A phenylalanine on a strand of the target, a bacterial DUF1499 domain-containing protein, sits between a greasy leucine-methionine loop and a more polar patch bearing aspartates and serines. An 83-residue minibinder lays its first two helices across this surface. All the structures and binding effects here come from computation, and none has been measured.

Target sequence: MVAKFFAGKRPDSLGVKGNQLGGCPDSPNCVCSHLSAMDKVHSIDPISYNSSAAEAIAKIKTIVQAMPKTQIIAETDNYLYAEFTSQLMGFVDDVEFLVYDNPKVIHVRSASRLGRSDLGVNRKRIEEIRSQFNR

Starting binder sequence: HVYNEEEARPLFQELKRDFMVLWNKLMDPNERMSPAERRRYIAGLRGLKDFVRENREVLEKITADDEGDQLTLKVIAEALERV

That phenylalanine is the target's Phe91, with Leu88 and Met89 in the loop just before it and Asp93 just beyond. The binder's first helix runs from this loop to another around the target's Ser117 and Leu119, while its second helix covers Phe5, Phe6, Leu88 and Met89. Every replacement is made in the binder and judged against the baseline, the best design up to that point.

Trial 1 is Val21Ile + Leu22Ile + Lys49Arg. On the first helix, Val21 touches the target's Phe91 and Gly115, and Leu22 touches Phe6, Met89 and Phe91; Lys49, on the second, has no lasting partner. Predicted binding improves, and this becomes the baseline. Both isoleucines inherit the same partners and Arg49 stays unengaged, while the binder's Arg17 loses its contact with Phe91 and hydrogen bond to Ser112, and nears the target's Arg125. Snugger hydrophobic packing is plausible, but the contacts do not explain the gain.

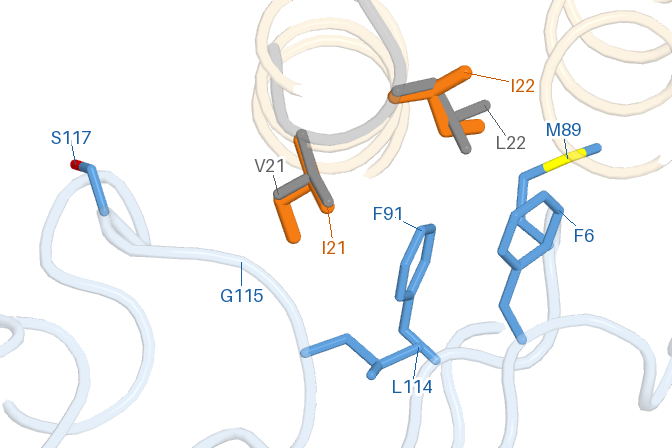
Leu22Ile and Val21Ile, old side chains in gray and new in orange, with the target's Phe6, Met89, Phe91 and Gly115 in blue. Here and below, any dashes link polar atoms that lie close in one sampled model; only those that persist from model to model count as bonds in the text.

Trial 2 is Arg17Asn + Tyr41Met. Arg17 forms a salt bridge with the target's Asp93 and lies against Asp118 and Val121; Tyr41, on the second helix, rests on Phe6. The binder is predicted to hold the target far less firmly, and no reliable complex emerges. Asparagine is short and neutral, so the salt bridge is a likely casualty, though losing the tyrosine ring may also matter.

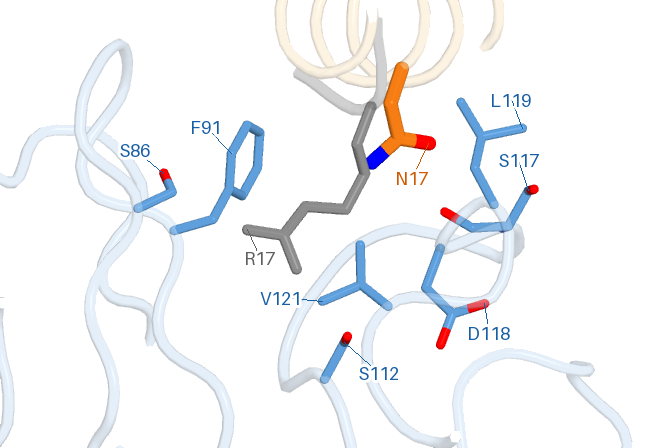
Arg17Asn with the target's Phe91, Ser112, Asp118 and Val121.

Trial 3 is Glu14Arg + Ile21Trp. Glu14, on the first helix, lies along the target's Ser86, Gln87 and Leu88 and hydrogen-bonds to the backbone of the latter two; Ile21 sits against Phe91 and Gly115. The modelled effect is to weaken binding greatly, leaving the placement uncertain. Arginine cannot accept hydrogen bonds as a carboxylate does, and tryptophan may be too large for the other site.

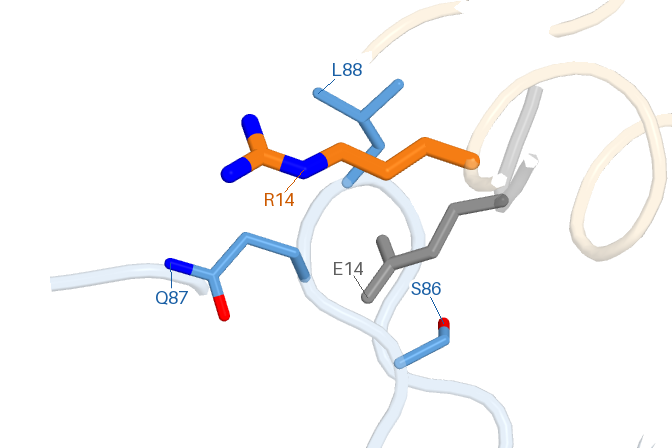
Glu14Arg with the target's Ser86, Gln87 and Leu88.

Trial 4, Glu14Asp + Leu15Met + Arg17Phe, changes the glutamate on the target's loop backbone, a leucine grazing its Leu88, and the arginine paired with its Asp93. The complex is expected to form far less readily, with no convincing arrangement. Aspartate keeps the charge but may fall short of the backbone, and phenylalanine cannot make a salt bridge.

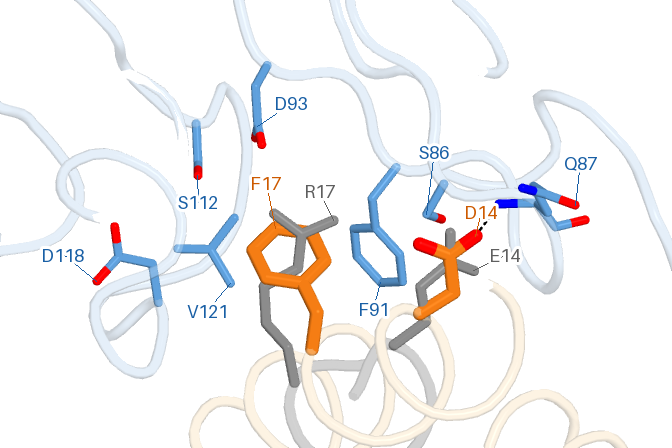
Arg17Phe and Glu14Asp with the target's Ser86, Gln87, Phe91 and Asp93.

Trial 5, Glu14Trp + Ile21Tyr, puts aromatics where the binder meets the target's Gln87 and Leu88, and its Phe91 and Gly115. The predicted interaction loses a great deal of strength against the baseline and has no settled geometry. Either ring may crowd its site, and tryptophan also gives up the carboxylate.

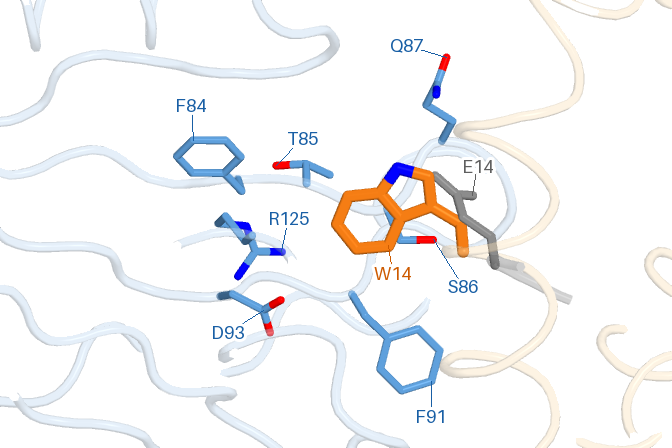
Glu14Trp with the target's Ser86, Gln87, Phe91 and Asp93.

Trial 6 is Gln13Asp + Arg17Val + Phe51Met. Gln13, on the first helix, brushes the target's Lys124, Arg17 pairs with Asp93, and Phe51, on the second, leans on Leu88. Predicted binding is sharply reduced. Asp13 makes a salt bridge with Lys124, Met51 still meets Leu88, and the binder's Arg40 gains a hydrogen bond to the backbone of Phe5. Val17 touches Asp118 and Leu119 but not Asp93, which suggests that a new ion pair at the edge cannot stand in for the old one.

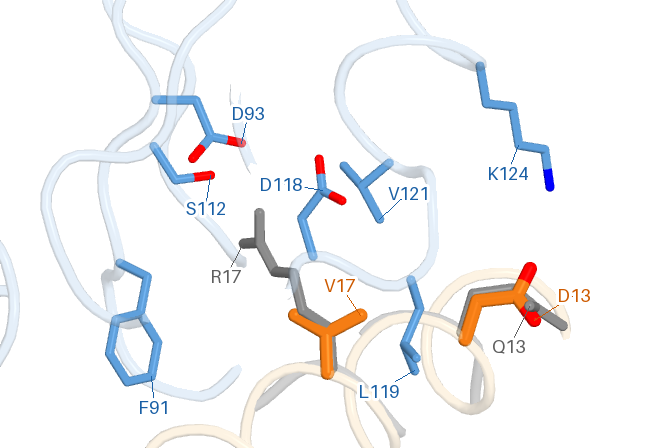
Arg17Val and Gln13Asp with the target's Asp93, Asp118, Leu119 and Lys124.

Trial 7 is Asp18Glu + Leu48Phe. In the baseline's first helix, Asp18 hydrogen-bonds to the target's Ser86 and touches Met89 and Phe91; Leu48, on the second, covers Leu88 and Met89. The modelled binder holds the target less firmly. Both new residues keep those partners and Arg17 picks up Ser112 and Leu119, but the binder's Met20 comes away from Ser117 and Leu119. The added bulk may shift how the helices sit.

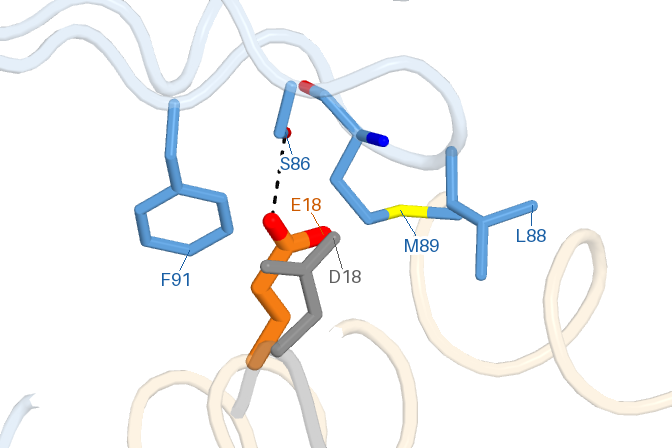
Asp18Glu with the target's Ser86, Leu88, Met89 and Phe91.

Trial 8, Leu15Arg + Ile21Thr, replaces a leucine at the fringe of the target's Leu88 and the isoleucine on its Phe91 and Gly115. The computed effect is a severe weakening, without a trustworthy binding mode. Threonine is branched like valine but brings a hydroxyl to a hydrophobic contact, and the new charge near Leu88 could be equally unwelcome.

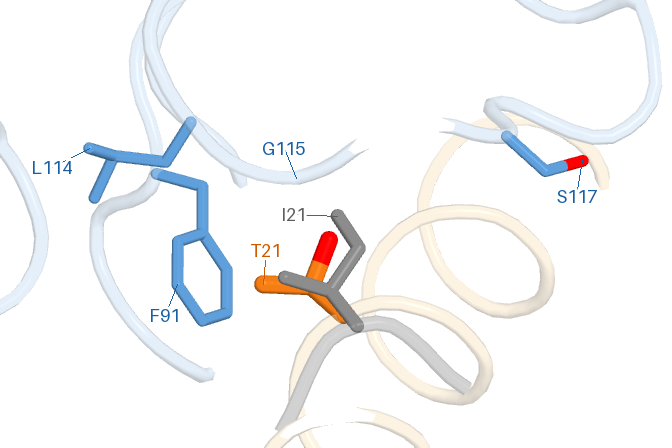
Ile21Thr with the target's Phe91, Leu114, Gly115 and Ser117.

Trial 9 is Leu11Asp + Glu14Arg. Leu11 lies on the target's Gln87 and Leu88, one helical turn from the glutamate that binds their backbone. The complex is predicted to form much less readily, and the binder finds no definite position. Probably this loop is left without both its nonpolar cover and its hydrogen-bond acceptor.

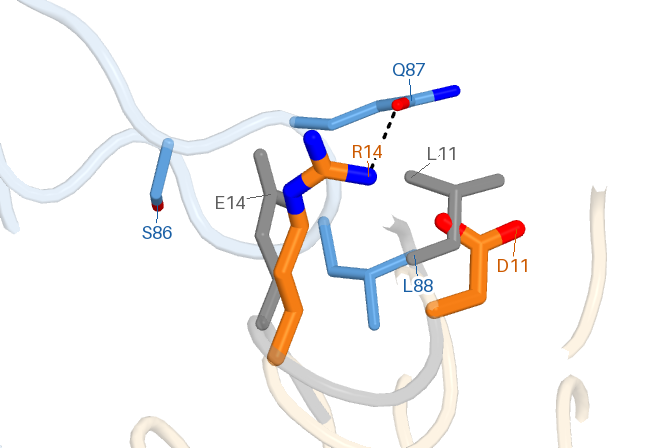
Glu14Arg and Leu11Asp with the target's Ser86, Gln87 and Leu88.

Trial 10 is Gln13Leu + Gly44Arg. Gln13 only skims the target's Lys124, and Gly44, on the second helix, only skims Phe6 and Met89. The modelled interaction falls far below the baseline, with no dependable structure. A glycine with little contact may still be what lets a helix lie close, and arginine would need much more room.

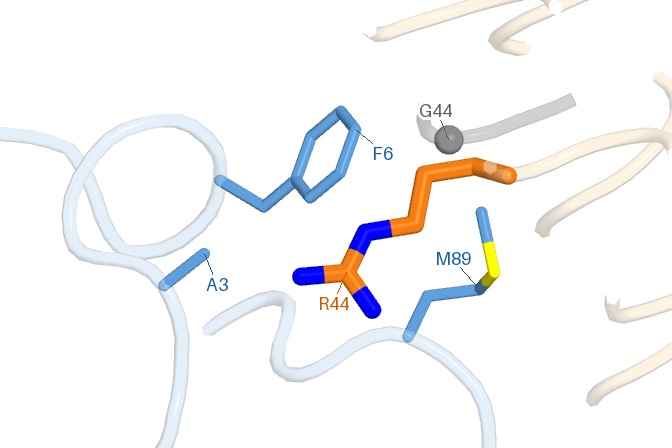
Gly44Arg with the target's Ala3, Phe6 and Met89.

Trial 11, Arg17Met + Gly44Asn + Leu48Phe, alters the partner of the target's Asp93, the glycine near its Phe6, and the leucine over its Leu88 and Met89. Predicted binding drops steeply and the docking becomes uncertain. Methionine offers length without charge, while the other two replacements may overfill the space around Met89.

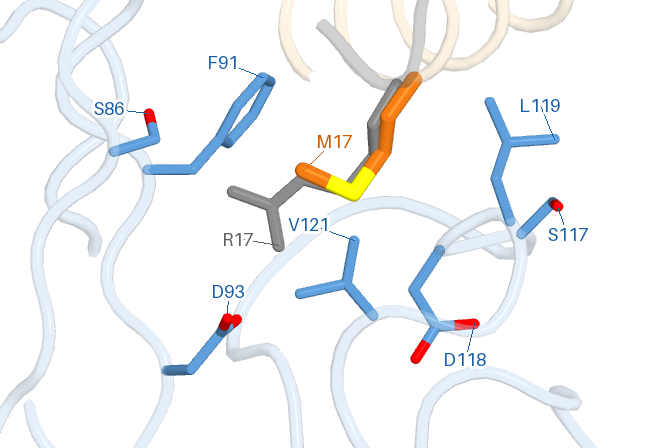
Arg17Met with the target's Phe91, Asp93, Asp118 and Val121.

Trial 12 is Glu14Gln + Arg40Asn. Glu14 holds the backbone of the target's Gln87 and Leu88, and Arg40, on the second helix, lies against Phe5. The binder is expected to grip far less firmly, and no credible complex appears. Glutamine has nearly glutamate's shape, so the charge itself may count, although asparagine's shorter reach toward Phe5 is another explanation.

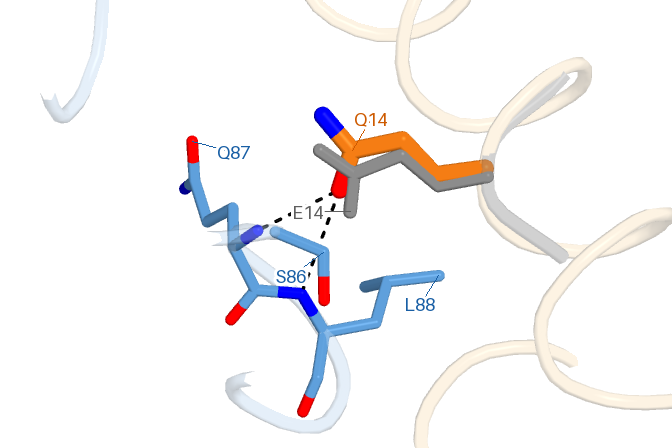
Glu14Gln with the target's Ser86, Gln87 and Leu88.

Trial 13, Leu11Val + Gln13Phe + Arg17Gly, changes residues facing the target's Gln87 and Leu88, its Lys124, and its Asp93, respectively. The predicted effect is to weaken binding drastically, leaving no clear orientation. Glycine removes the salt bridge and tends to loosen a helix, which could suffice whatever the other two do.

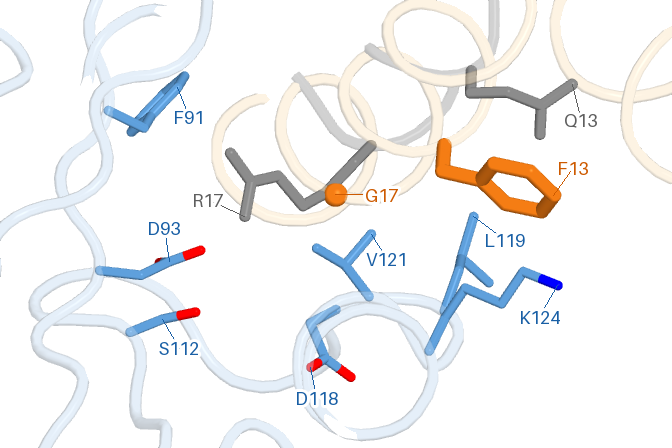
Arg17Gly and Gln13Phe with the target's Asp93, Asp118, Val121 and Lys124.

Trial 14 is Leu15Ile + Gly44Ala. Leu15 makes only glancing contact with the target's Leu88, as Gly44 does with Phe6 and Met89. The complex is computed to form far less readily and cannot be placed with confidence. Such light contacts do not explain so large an effect. Perhaps even a methyl is too much at position 44, or isoleucine's branching disturbs the binder's own packing.

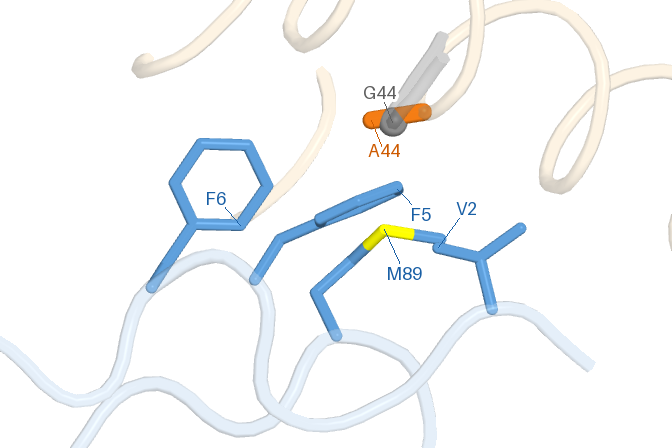
Gly44Ala with the target's Val2, Phe5, Phe6 and Met89.

Trial 15 is Met20Leu + Ile22Thr. Met20, on the first helix, lies against the target's Ser117 and Leu119, and Ile22 against Phe6, Met89 and Phe91. The predicted interaction gains strength, and the variant becomes the baseline. Leu20 keeps only Leu119 and Thr22 only Met89, while the binder's Tyr41 reaches Phe5 and its Arg17 moves away from the target's Arg125. Reduced repulsion or a neater leucine-to-leucine fit might outweigh the lost packing.

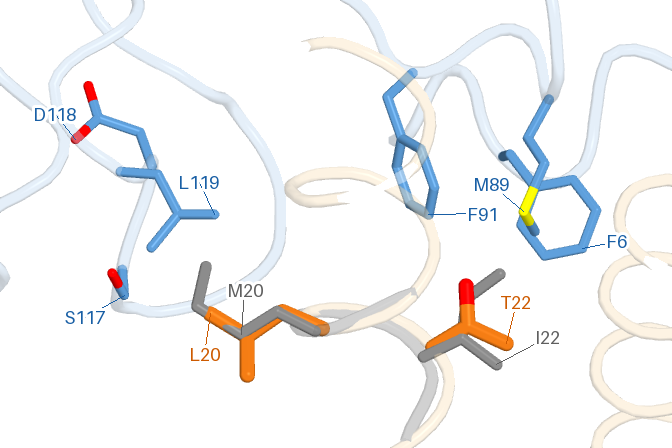
Ile22Thr and Met20Leu with the target's Phe6, Met89, Phe91, Ser117 and Leu119.

Trial 16, Glu14Leu + Arg17His, replaces the residues bonded to the target's Gln87 and Leu88 backbone and to its Asp93. Predicted binding is greatly reduced, with no well-defined complex. Leucine's side chain cannot hydrogen-bond and histidine is short and mostly neutral, so both polar anchors are probably gone.

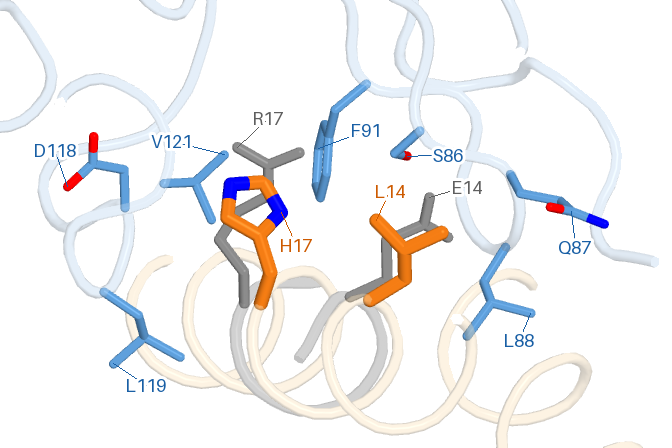
Arg17His and Glu14Leu with the target's Gln87, Leu88, Asp118 and Val121.

Trial 17 is Asp18Glu + Thr22Ile. Asp18 now hydrogen-bonds to the target's Ser86 and the backbone of Met89 and touches Met89 and Phe91, while Thr22 meets only Met89. The modelled binder holds the target more firmly, and both replacements enter the baseline. Glu18 keeps the hydrogen bonds and the Phe91 contact, and Ile22 trades Met89 for Phe6 and Phe91. The binder's Arg40 gains Phe6, Tyr41 leaves Phe5, and Arg17 gains Leu119 while approaching Arg125 again. Better cover of the aromatic rings may be the reason. The result also suggests that trial 7 suffered from Phe48 or its different background, rather than from glutamate as such.

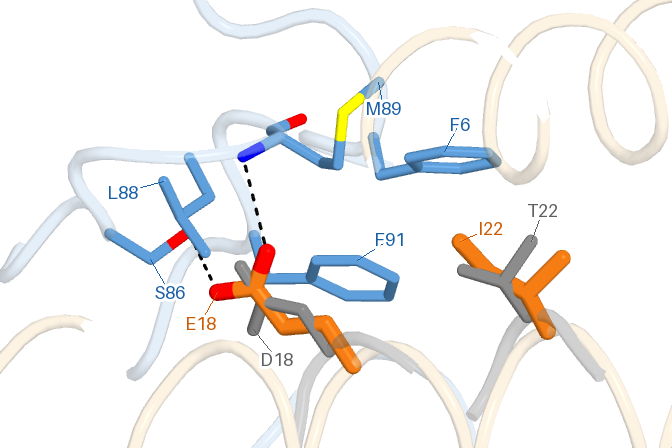
Asp18Glu and Thr22Ile with the target's Phe6, Ser86, Met89 and Phe91.

Trial 18 is Glu18Val + Gly44Phe. Glu18 bonds to the target's Ser86 and Met89 backbone, and Gly44 passes lightly over Phe5, Phe6 and Met89. The expected effect is a major weakening, and the binding mode is no longer clear. Valine cannot make those hydrogen bonds, and phenylalanine probably lacks room.

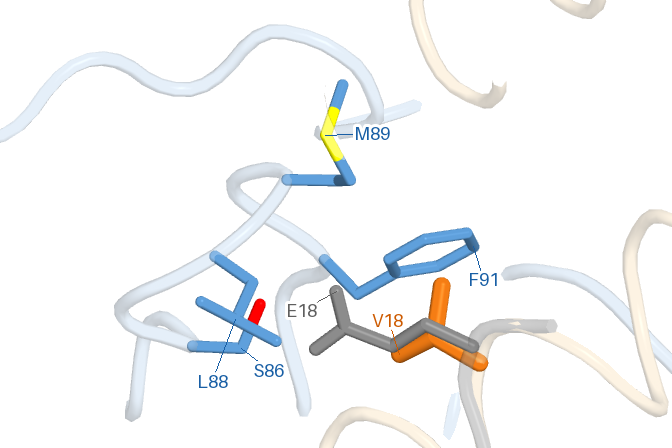
Glu18Val, with the variant laid onto the earlier design's pose, beside the target's Ser86, Leu88, Met89 and Phe91.

The best design is that of trial 17, carrying Asp18Glu + Met20Leu + Val21Ile + Leu22Ile + Lys49Arg. It is predicted to bind far better than the starting design, through a confidently modelled interface.

Final binder sequence: HVYNEEEARPLFQELKREFLIIWNKLMDPNERMSPAERRRYIAGLRGLRDFVRENREVLEKITADDEGDQLTLKVIAEALERV

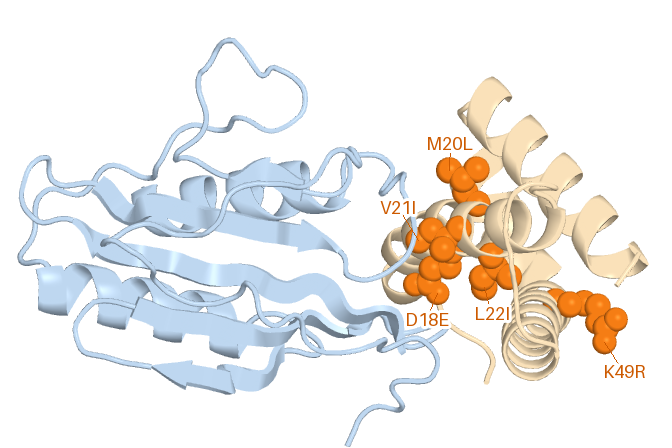
The whole final complex, target in pale blue and binder in pale orange, with side chains that differ from the start as orange spheres.

The predictions favor three polar anchors on the binder's first helix: Glu14 for the backbone of the target's Gln87 and Leu88, Arg17 for Asp93 and Ser112, and an acid at 18 for Ser86 and the Met89 backbone. Around them they favor medium-sized aliphatic side chains, with Leu11 on Leu88, Leu20 on Leu119, Ile21 on Phe91 and Gly115, and Ile22 on Phe6 and Phe91, though position 22 also accommodates threonine. On the second helix, they favor keeping Arg40, Tyr41 and Ala43 against the target's Phe5 and Phe6, and Leu48 and Phe51 over its leucine-methionine loop.

They disfavor replacing the binder's Glu14 or Arg17, even conservatively, along with aromatic or polar residues at 21, phenylalanine at 48, changes to Leu15, and any side chain in place of Gly44. Since no replacement is tested alone, these preferences are inferences, firmest at 14, 17 and 44, where chemically varied replacements all accompany large losses in predicted binding.